Designing a minibinder against Streptomyces SsgA

The surface this binder covers has an exposed beta-strand edge, a helical stretch rich in nonpolar side chains, and several acidic residues around them. It belongs to SsgA, a sporulation and cell division protein from an unclassified Streptomyces. The binder, a 94-residue miniprotein, meets it mainly with its first strand and two helices.

Target sequence: MTCRTLVRLVQDQEYPQATTDLRYDSAEPFSVGLEFNVGSDRSVEWTFGRELLVSGLRRLSGFGDVQIWPSRIRGAELVFISLHSGDSTDLVAAPAIVIKAFLERTLAVVPLGEETRYLDMQSATARLLNET

Starting binder: LKRRRYNIEIQFGGQVVFRIRELDDGTFTFTLNLNKDDDPEERVEIAIIAFIEAENFAKRNPSPSARKEFKKIKKVARRVLKEYRKEERERRKR

Computed backbone of the complex, before any changes:
Amino acid sequence: MTCRTLVRLVQDQEYPQATTDLRYDSAEPFSVGLEFNVGSDRSVEWTFGRELLVSGLRRLSGFGDVQIWPSRIRGAELVFISLHSGDSTDLVAAPAIVIKAFLERTLAVVPLGEETRYLDMQSATARLLNET
Amino acid sequence: LKRRRYNIEIQFGGQVVFRIRELDDGTFTFTLNLNKDDDPEERVEIAIIAFIEAENFAKRNPSPSARKEFKKIKKVARRVLKEYRKEERERRKR
Repeated sequence: MTCRTLVRLVQDQEYPQATTDLRYDSAEPFSVGLEFNVGSDRSVEWTFGRELLVSGLRRLSGFGDVQIWPSRIRGAELVFISLHSGDSTDLVAAPAIVIKAFLERTLAVVPLGEETRYLDMQSATARLLNET
Repeated sequence: LKRRRYNIEIQFGGQVVFRIRELDDGTFTFTLNLNKDDDPEERVEIAIIAFIEAENFAKRNPSPSARKEFKKIKKVARRVLKEYRKEERERRKR
């Protein structure tokens, strides 16, 4: 599942637009993918927890390298995503309505709390017990 | 140049229990946080999920660091599972 949108990058008081893909695959039911500057030499892809994005729609969420929070600026509802990597931090502002629609589509396929139904827990258990 | 970054976090009850992180040098770390005060069945479930996620990641991103980190997670998950099954067998004898 892929959703393409435009986001704004926050860079030294400039807010350039970047084409961005949101990805979800039920084979990795706990995660979402976010790729900025799709199709350029400078594209960056992040993979992080789906539940982090869900909670970030409602309140400041996350610690460490990925933080997500909602904001309202001049009547526009936005989601901010902070992405820290070594000595750099990327700050992204995305339309909340697009993030909500993407998440709703992922939740229709794999509801929260049912992610393990898409993992072969019994096979994994057997593999763990077979090594001595 | 396409750059890939990984910071995968699996949460249970609002707490991060498993994390895959890509470092600046391109190596990976996997972290599994299990709390002894958690329900034993939940701890086993988290350990098995972490094993599956680590295994899948190492298959899709083959490297010495990913393989080393996966083996570490596998060892921990196996220990948690075996301890749980031992306790279940003892409980059934009563």

All structures and binding outcomes here are computed, and none is measured. Each round makes one change to the binder and compares the result with the reference, the best design so far, which at first is the starting binder.

Is predicted binding stronger or weaker with Arg85→Leu, in the binder's second helix? Neither; it is about equal, so Arg85 stays. Both side chains rest against the target's Leu129. Arginine has a long nonpolar stem beneath its charged tip, and leucine plausibly supplies a similar surface.

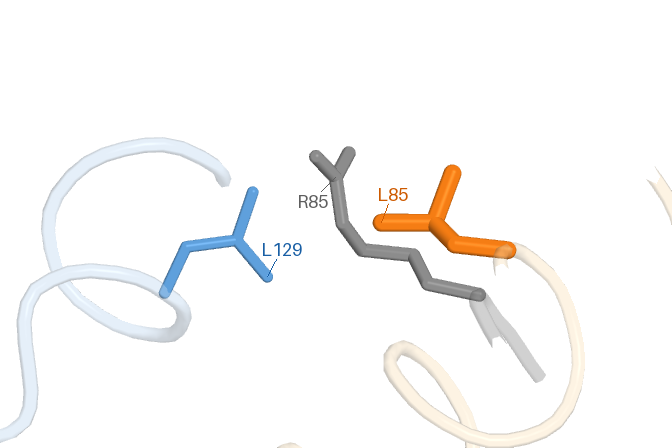
Arg85→Leu beside the target's Leu129, with the old side chain in gray, the new one in orange and the target in blue. Dashes in these pictures mark polar contacts in a single prediction; the discussion ignores those that don't recur across predictions.

Is the modelled affinity lower or higher after Arg60→Lys, in the first helix? It is essentially the same, and the reference stands. Arginine both lies against the target's Glu28 and forms a salt bridge with it. Lysine keeps only the salt bridge, which suggests that the positive charge matters more than the exact shape.

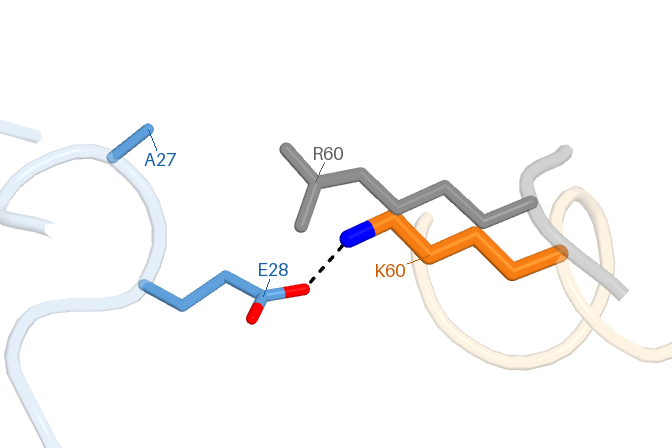
Arg60→Lys with the target's Ala27 and Glu28.

Is the Ile48→Trp variant, altered in the first helix, expected to bind less well than the reference? Yes, far less well, and it is dropped. Tryptophan keeps isoleucine's contact with the target's Met121 and adds packing and a hydrogen bond to Thr125. However, the binder's neighbouring Ile49 loses its hold on the target's Leu119 and Met121. The bulky ring probably disturbs the fit of the surrounding helix.

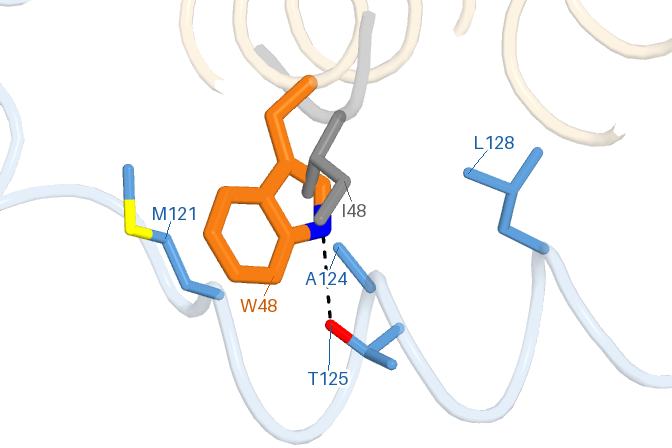
Ile48→Trp among the target's Met121, Ala124, Thr125 and Leu128.

Would Asn7→Glu, in the first strand, hurt the predicted binding? No, it should help, and this variant becomes the reference. Both residues make a backbone hydrogen bond with the target's Thr47. Asparagine touches the target's Trp46, Asp65 and Val66 and hydrogen-bonds to Asp65, whereas glutamate lies against Gly64 and Asp65 and hydrogen-bonds to the backbone of Asp65 and Val66.

A carboxylate is a good partner for backbone NH groups, which may outweigh the like charge nearby. The gain comes even though binder Val16 leaves target Phe63 and binder Arg19 loses its salt bridge to target Asp65.

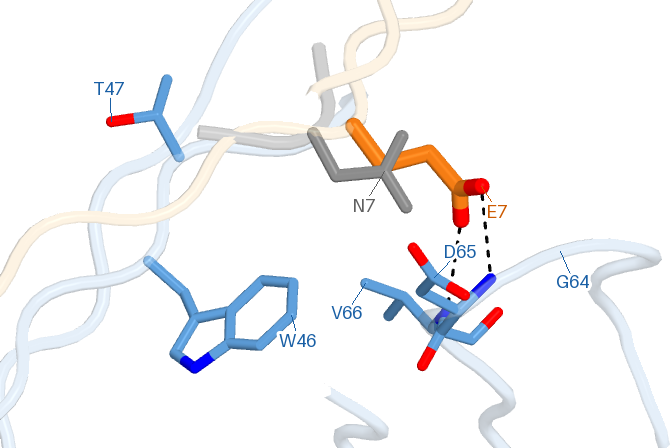
Asn7→Glu with the target's Trp46, Thr47, Gly64, Asp65 and Val66.

Stronger or weaker: which describes the computed binding of Lys74→Arg, in the second helix? Neither; it about matches the new reference, and Lys74 stays. In this comparison lysine only grazes the target's Leu128 and Thr132, and arginine only grazes Leu128. The charge is preserved and little contact is at stake.

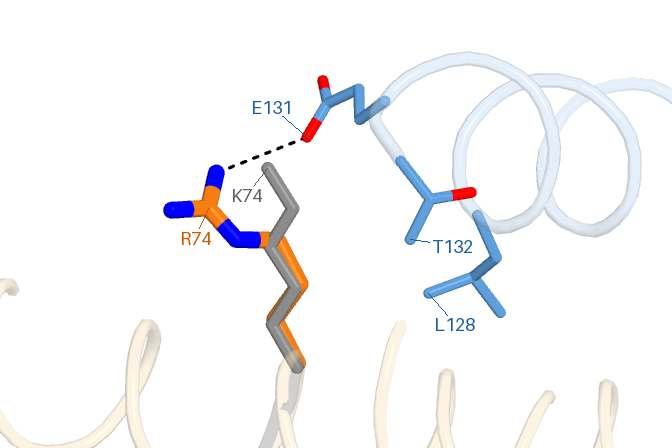
Lys74→Arg near the target's Leu128, Glu131 and Thr132.

Does predicted affinity fall or rise after Ile52→Arg, in the first helix? It falls, so Ile52 is kept. Isoleucine nestles among the target's Leu119, Met121 and Ala124. Arginine gives up the Met121 contact and brings a positive charge close to the target's Arg127. Poorer nonpolar packing and repulsion could both contribute.

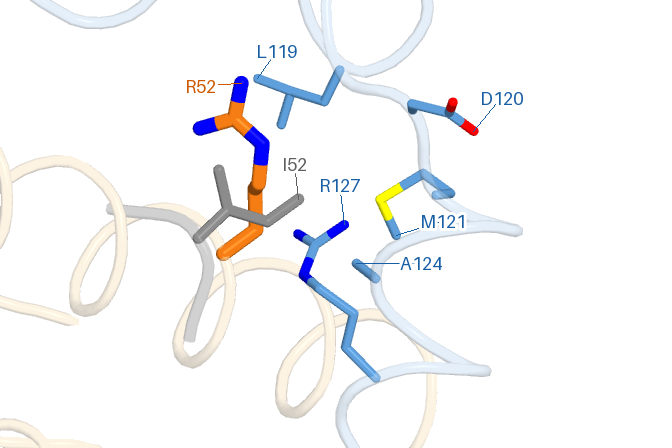
Ile52→Arg facing the target's Leu119, Met121, Ala124 and Arg127.

Does Arg60→Tyr, in the first helix, bind less well than the reference in the model? Yes, less well, and the change is set aside. The salt bridge to the target's Glu28 disappears, and tyrosine finds no lasting partner. Binder Glu53 also comes away from target Phe30. Since lysine is tolerated here, the missing positive charge is the likely cause.

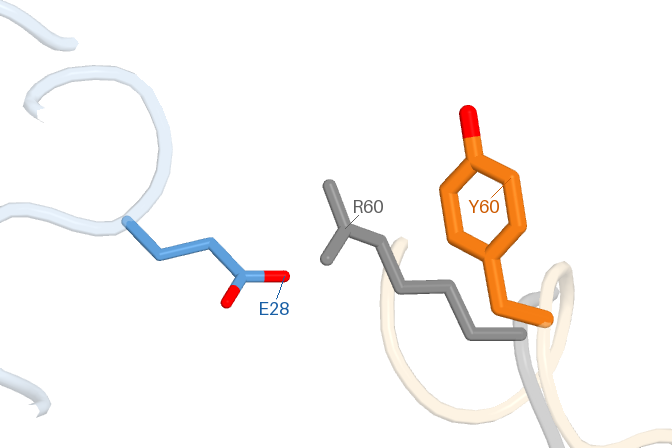
Arg60→Tyr and the target's Glu28.

Would Arg3→Lys, in the first strand, loosen the binder's predicted grip? No, it likely has no real effect, and Arg3 remains. Arginine pairs through its backbone with the target's Glu45, and lysine does so with both Ser43 and Glu45. Such main-chain hydrogen bonds are available to either residue, which may explain the tolerance.

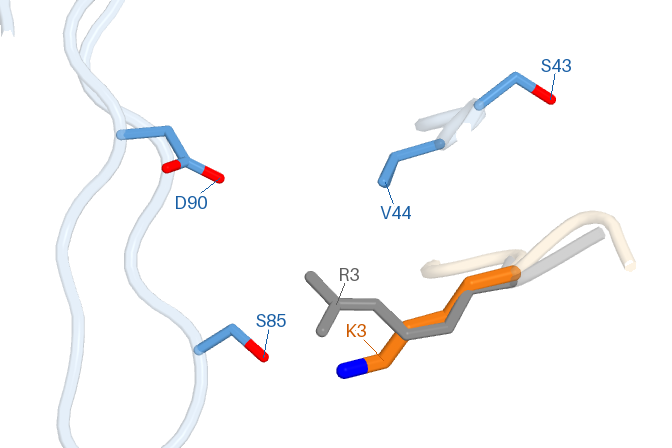
Arg3→Lys with the target's Ser43, Val44, Ser85 and Asp90.

Is Ile10→Met, in the first strand, predicted to make a stronger or a weaker binder? A weaker one, so Ile10 stays. Either side chain sits against the target's Phe30, and with methionine binder Val16 even regains its contact with target Phe63. The contacts do not explain the loss, though the stiffer, branched isoleucine generally suits a strand better.

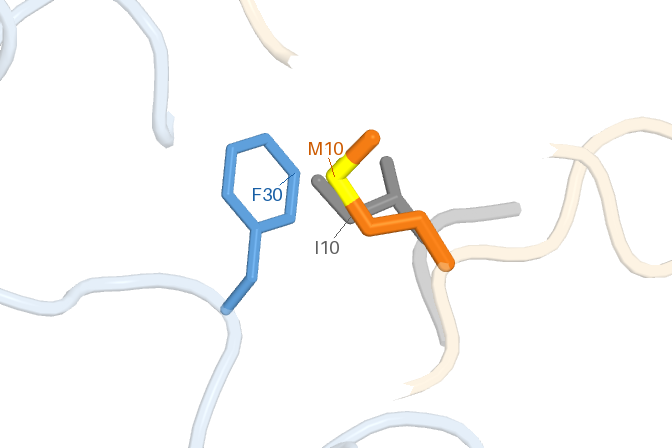
Ile10→Met beside the target's Phe30.

Is computed binding lower or higher after Arg21→His, in the second strand? Neither; it is essentially unchanged, and the reference holds. Arginine's salt bridge with the target's Asp65 gives way to a glancing touch from histidine. Binder Glu7 also shifts, losing its hydrogen bonds to the backbone of target Asp65 and Val66 while settling against Val66. Neither the salt bridge nor those bonds appear indispensable, a reason for caution about why Glu7 helps.

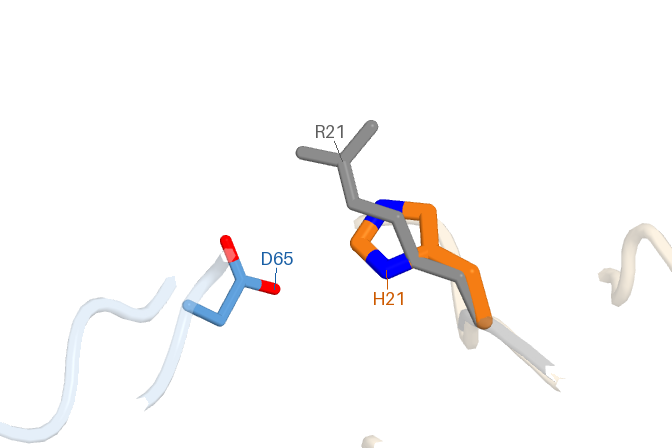
Arg21→His near the target's Asp65.

Should the Asp24→Asn variant, changed in a binder loop, be expected to bind less well? No, just as well, though Asp24 is retained. Both residues hydrogen-bond to the backbone of the target's Gly86, and asparagine also leans on that glycine. The bond evidently does not need a negative charge.

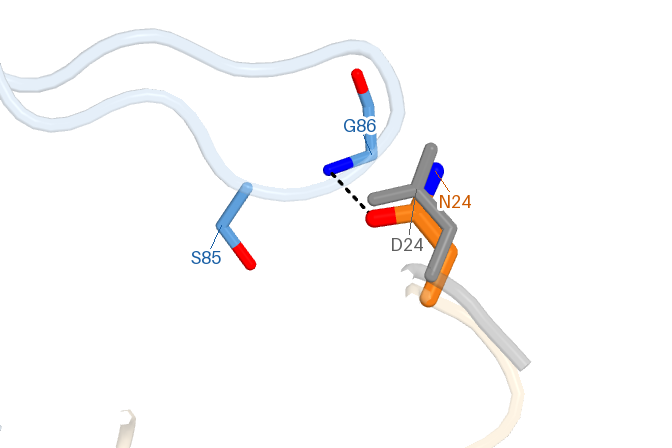
Asp24→Asn with the target's Ser85 and Gly86.

Would Ala77→Glu, in the second helix, hurt how the modelled binder sticks? Yes, it is predicted to hurt a great deal, and Ala77 stays. Both residues touch the target's Leu128, but glutamate puts a larger, charged group where a methyl meets a nonpolar side chain. Crowding and the cost of shielding a charge from water are plausible causes. Binder Glu7 also loses its hydrogen bond to the backbone of target Val66.

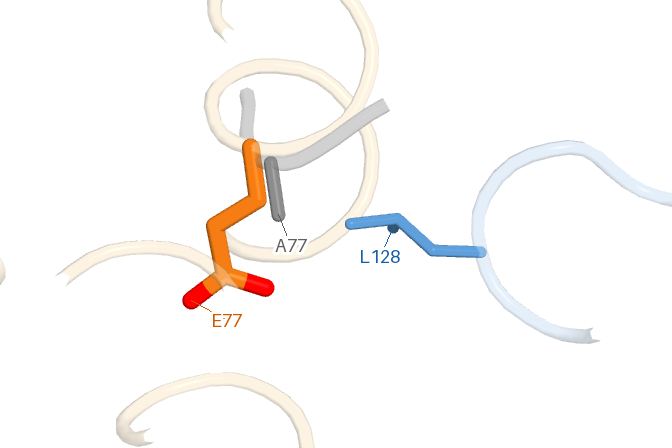
Ala77→Glu against the target's Leu128.

Which word fits the predicted binding of Arg19→Val, in the second strand: stronger or weaker? Stronger, and Val19 joins Glu7 in the reference. Arg19 has had no stable contact with the target since Asn7→Glu, and valine makes none either, so the contacts offer no explanation. Valine favors beta structure and may steady the binder's own sheet, but that is conjecture.

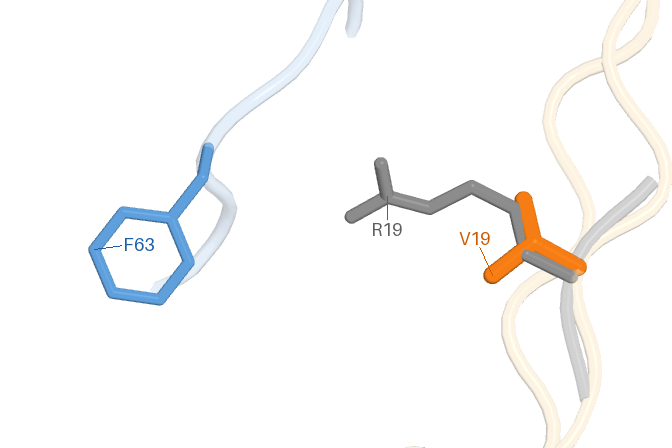
Arg19→Val with the target's Phe63.

Is expected affinity lower or higher after Ile48→Val, in the first helix? It is about the same as that of the updated reference, which keeps Ile48. Valine is a carbon smaller yet still reaches the target's Met121. Set beside the tryptophan result, this suggests that the position accepts a little trimming much more readily than a large ring.

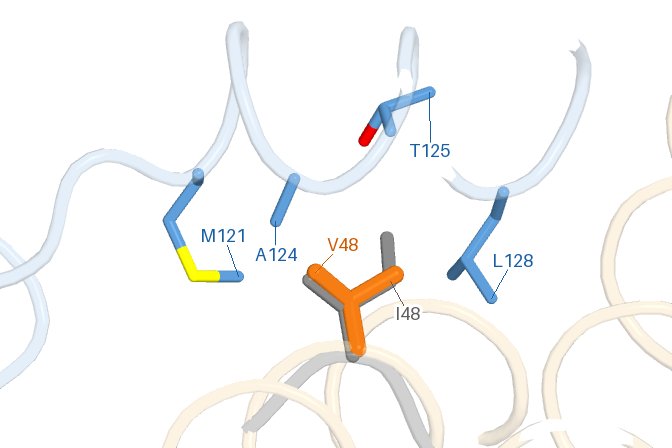
Ile48→Val among the target's Met121, Ala124, Thr125 and Leu128.

Is the Arg21→Phe variant, altered in the second strand, predicted to bind less well? Yes, and it is not carried forward. In the current reference, arginine only brushes the target's Gly64 and Asp65. Phenylalanine presses against Asp65, while binder Glu7 trades its packing there for target Val66. A wholly nonpolar ring may suit this acidic spot less than arginine or the smaller, polar histidine does.

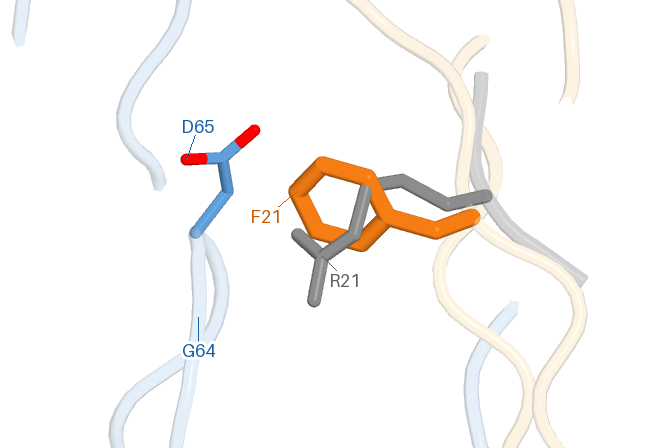
Arg21→Phe beside the target's Gly64 and Asp65.

Would Tyr6→Phe, in the first strand, harm the computed binding? No, it probably makes no real difference, and Tyr6 stays. Both rings lie against the target's Thr47, so the tyrosine hydroxyl seems to add little.

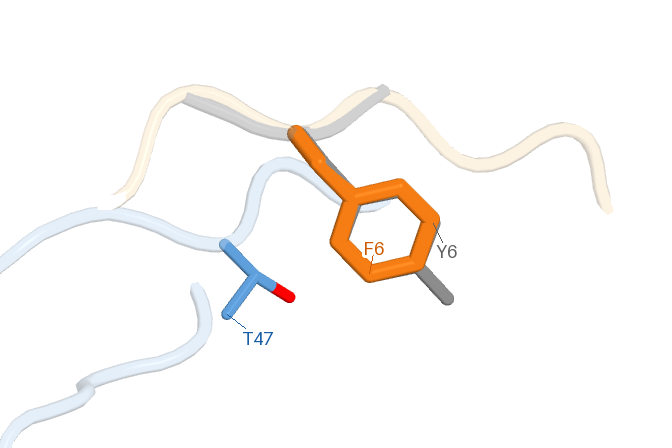
Tyr6→Phe next to the target's Thr47.

Does Ile8→Tyr, in the first strand, give stronger or weaker predicted binding? Much weaker, so Ile8 is kept. Isoleucine rests on the target's Thr47, whereas tyrosine meets Phe48 instead. The start of the binder chain rearranges too: Arg3 loses its backbone pairing with target Glu45, Lys2 loses its salt bridge to target Glu35, and Leu1 finds new contacts. The large ring may be pushing the paired strands out of alignment.

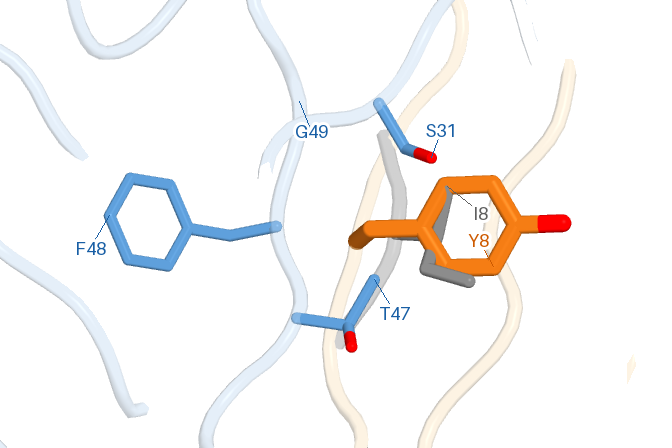
Ile8→Tyr with the target's Ser31, Thr47, Phe48 and Gly49.

Is modelled binding lower or higher after Phe51→Met, in the first helix? Neither; it is essentially level, and Phe51 remains. Methionine keeps the ring's contacts with the target's Ala124 and Leu128 but not with Arg127. Nearby, binder Lys74 gains contact with target Leu128 as binder Ala77 loses it. A flexible nonpolar side chain appears able to stand in for the ring.

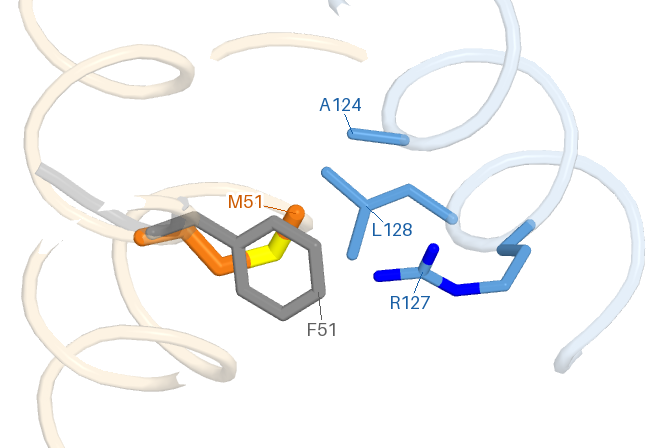
Phe51→Met facing the target's Ala124, Arg127 and Leu128.

The best design overall carries Asn7→Glu and Arg19→Val. It is predicted to bind far better than the starting binder, and its interface is modelled with confidence.

Final binder: LKRRRYEIEIQFGGQVVFVIRELDDGTFTFTLNLNKDDDPEERVEIAIIAFIEAENFAKRNPSPSARKEFKKIKKVARRVLKEYRKEERERRKR

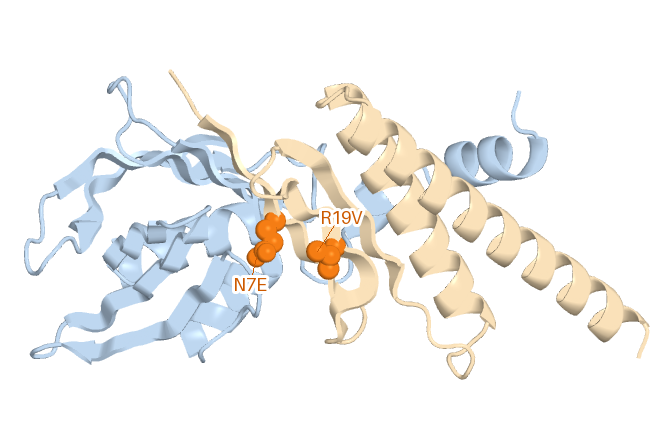
The whole final complex, with the target in pale blue, the binder in pale orange and the side chains from Asn7→Glu and Arg19→Val as orange spheres.

So what does this target want from a binder? The predictions favor a first strand whose positions 3, 5 and 7 pair through the backbone with the target's Ser43, Glu45 and Thr47. Along that strand they prefer glutamate to asparagine at 7, beside the target's Gly64 to Val66, and isoleucine at 8 and 10, against the target's Thr47 and Phe30. In the second strand they favor valine at 19, although it has no stable target contact, and a polar residue at 21.

In the helices, the predictions favor nonpolar side chains over the target's patch from Leu119 to Leu129: isoleucine or valine at binder position 48, phenylalanine or methionine at 51, isoleucine at 52 and a small alanine at 77. Position 60 does best with arginine or lysine facing the target's Glu28. The changes to avoid are large rings at 8 and 48, a charged side chain at 52 or 77, methionine at 10, phenylalanine at 21 and loss of the positive charge at 60.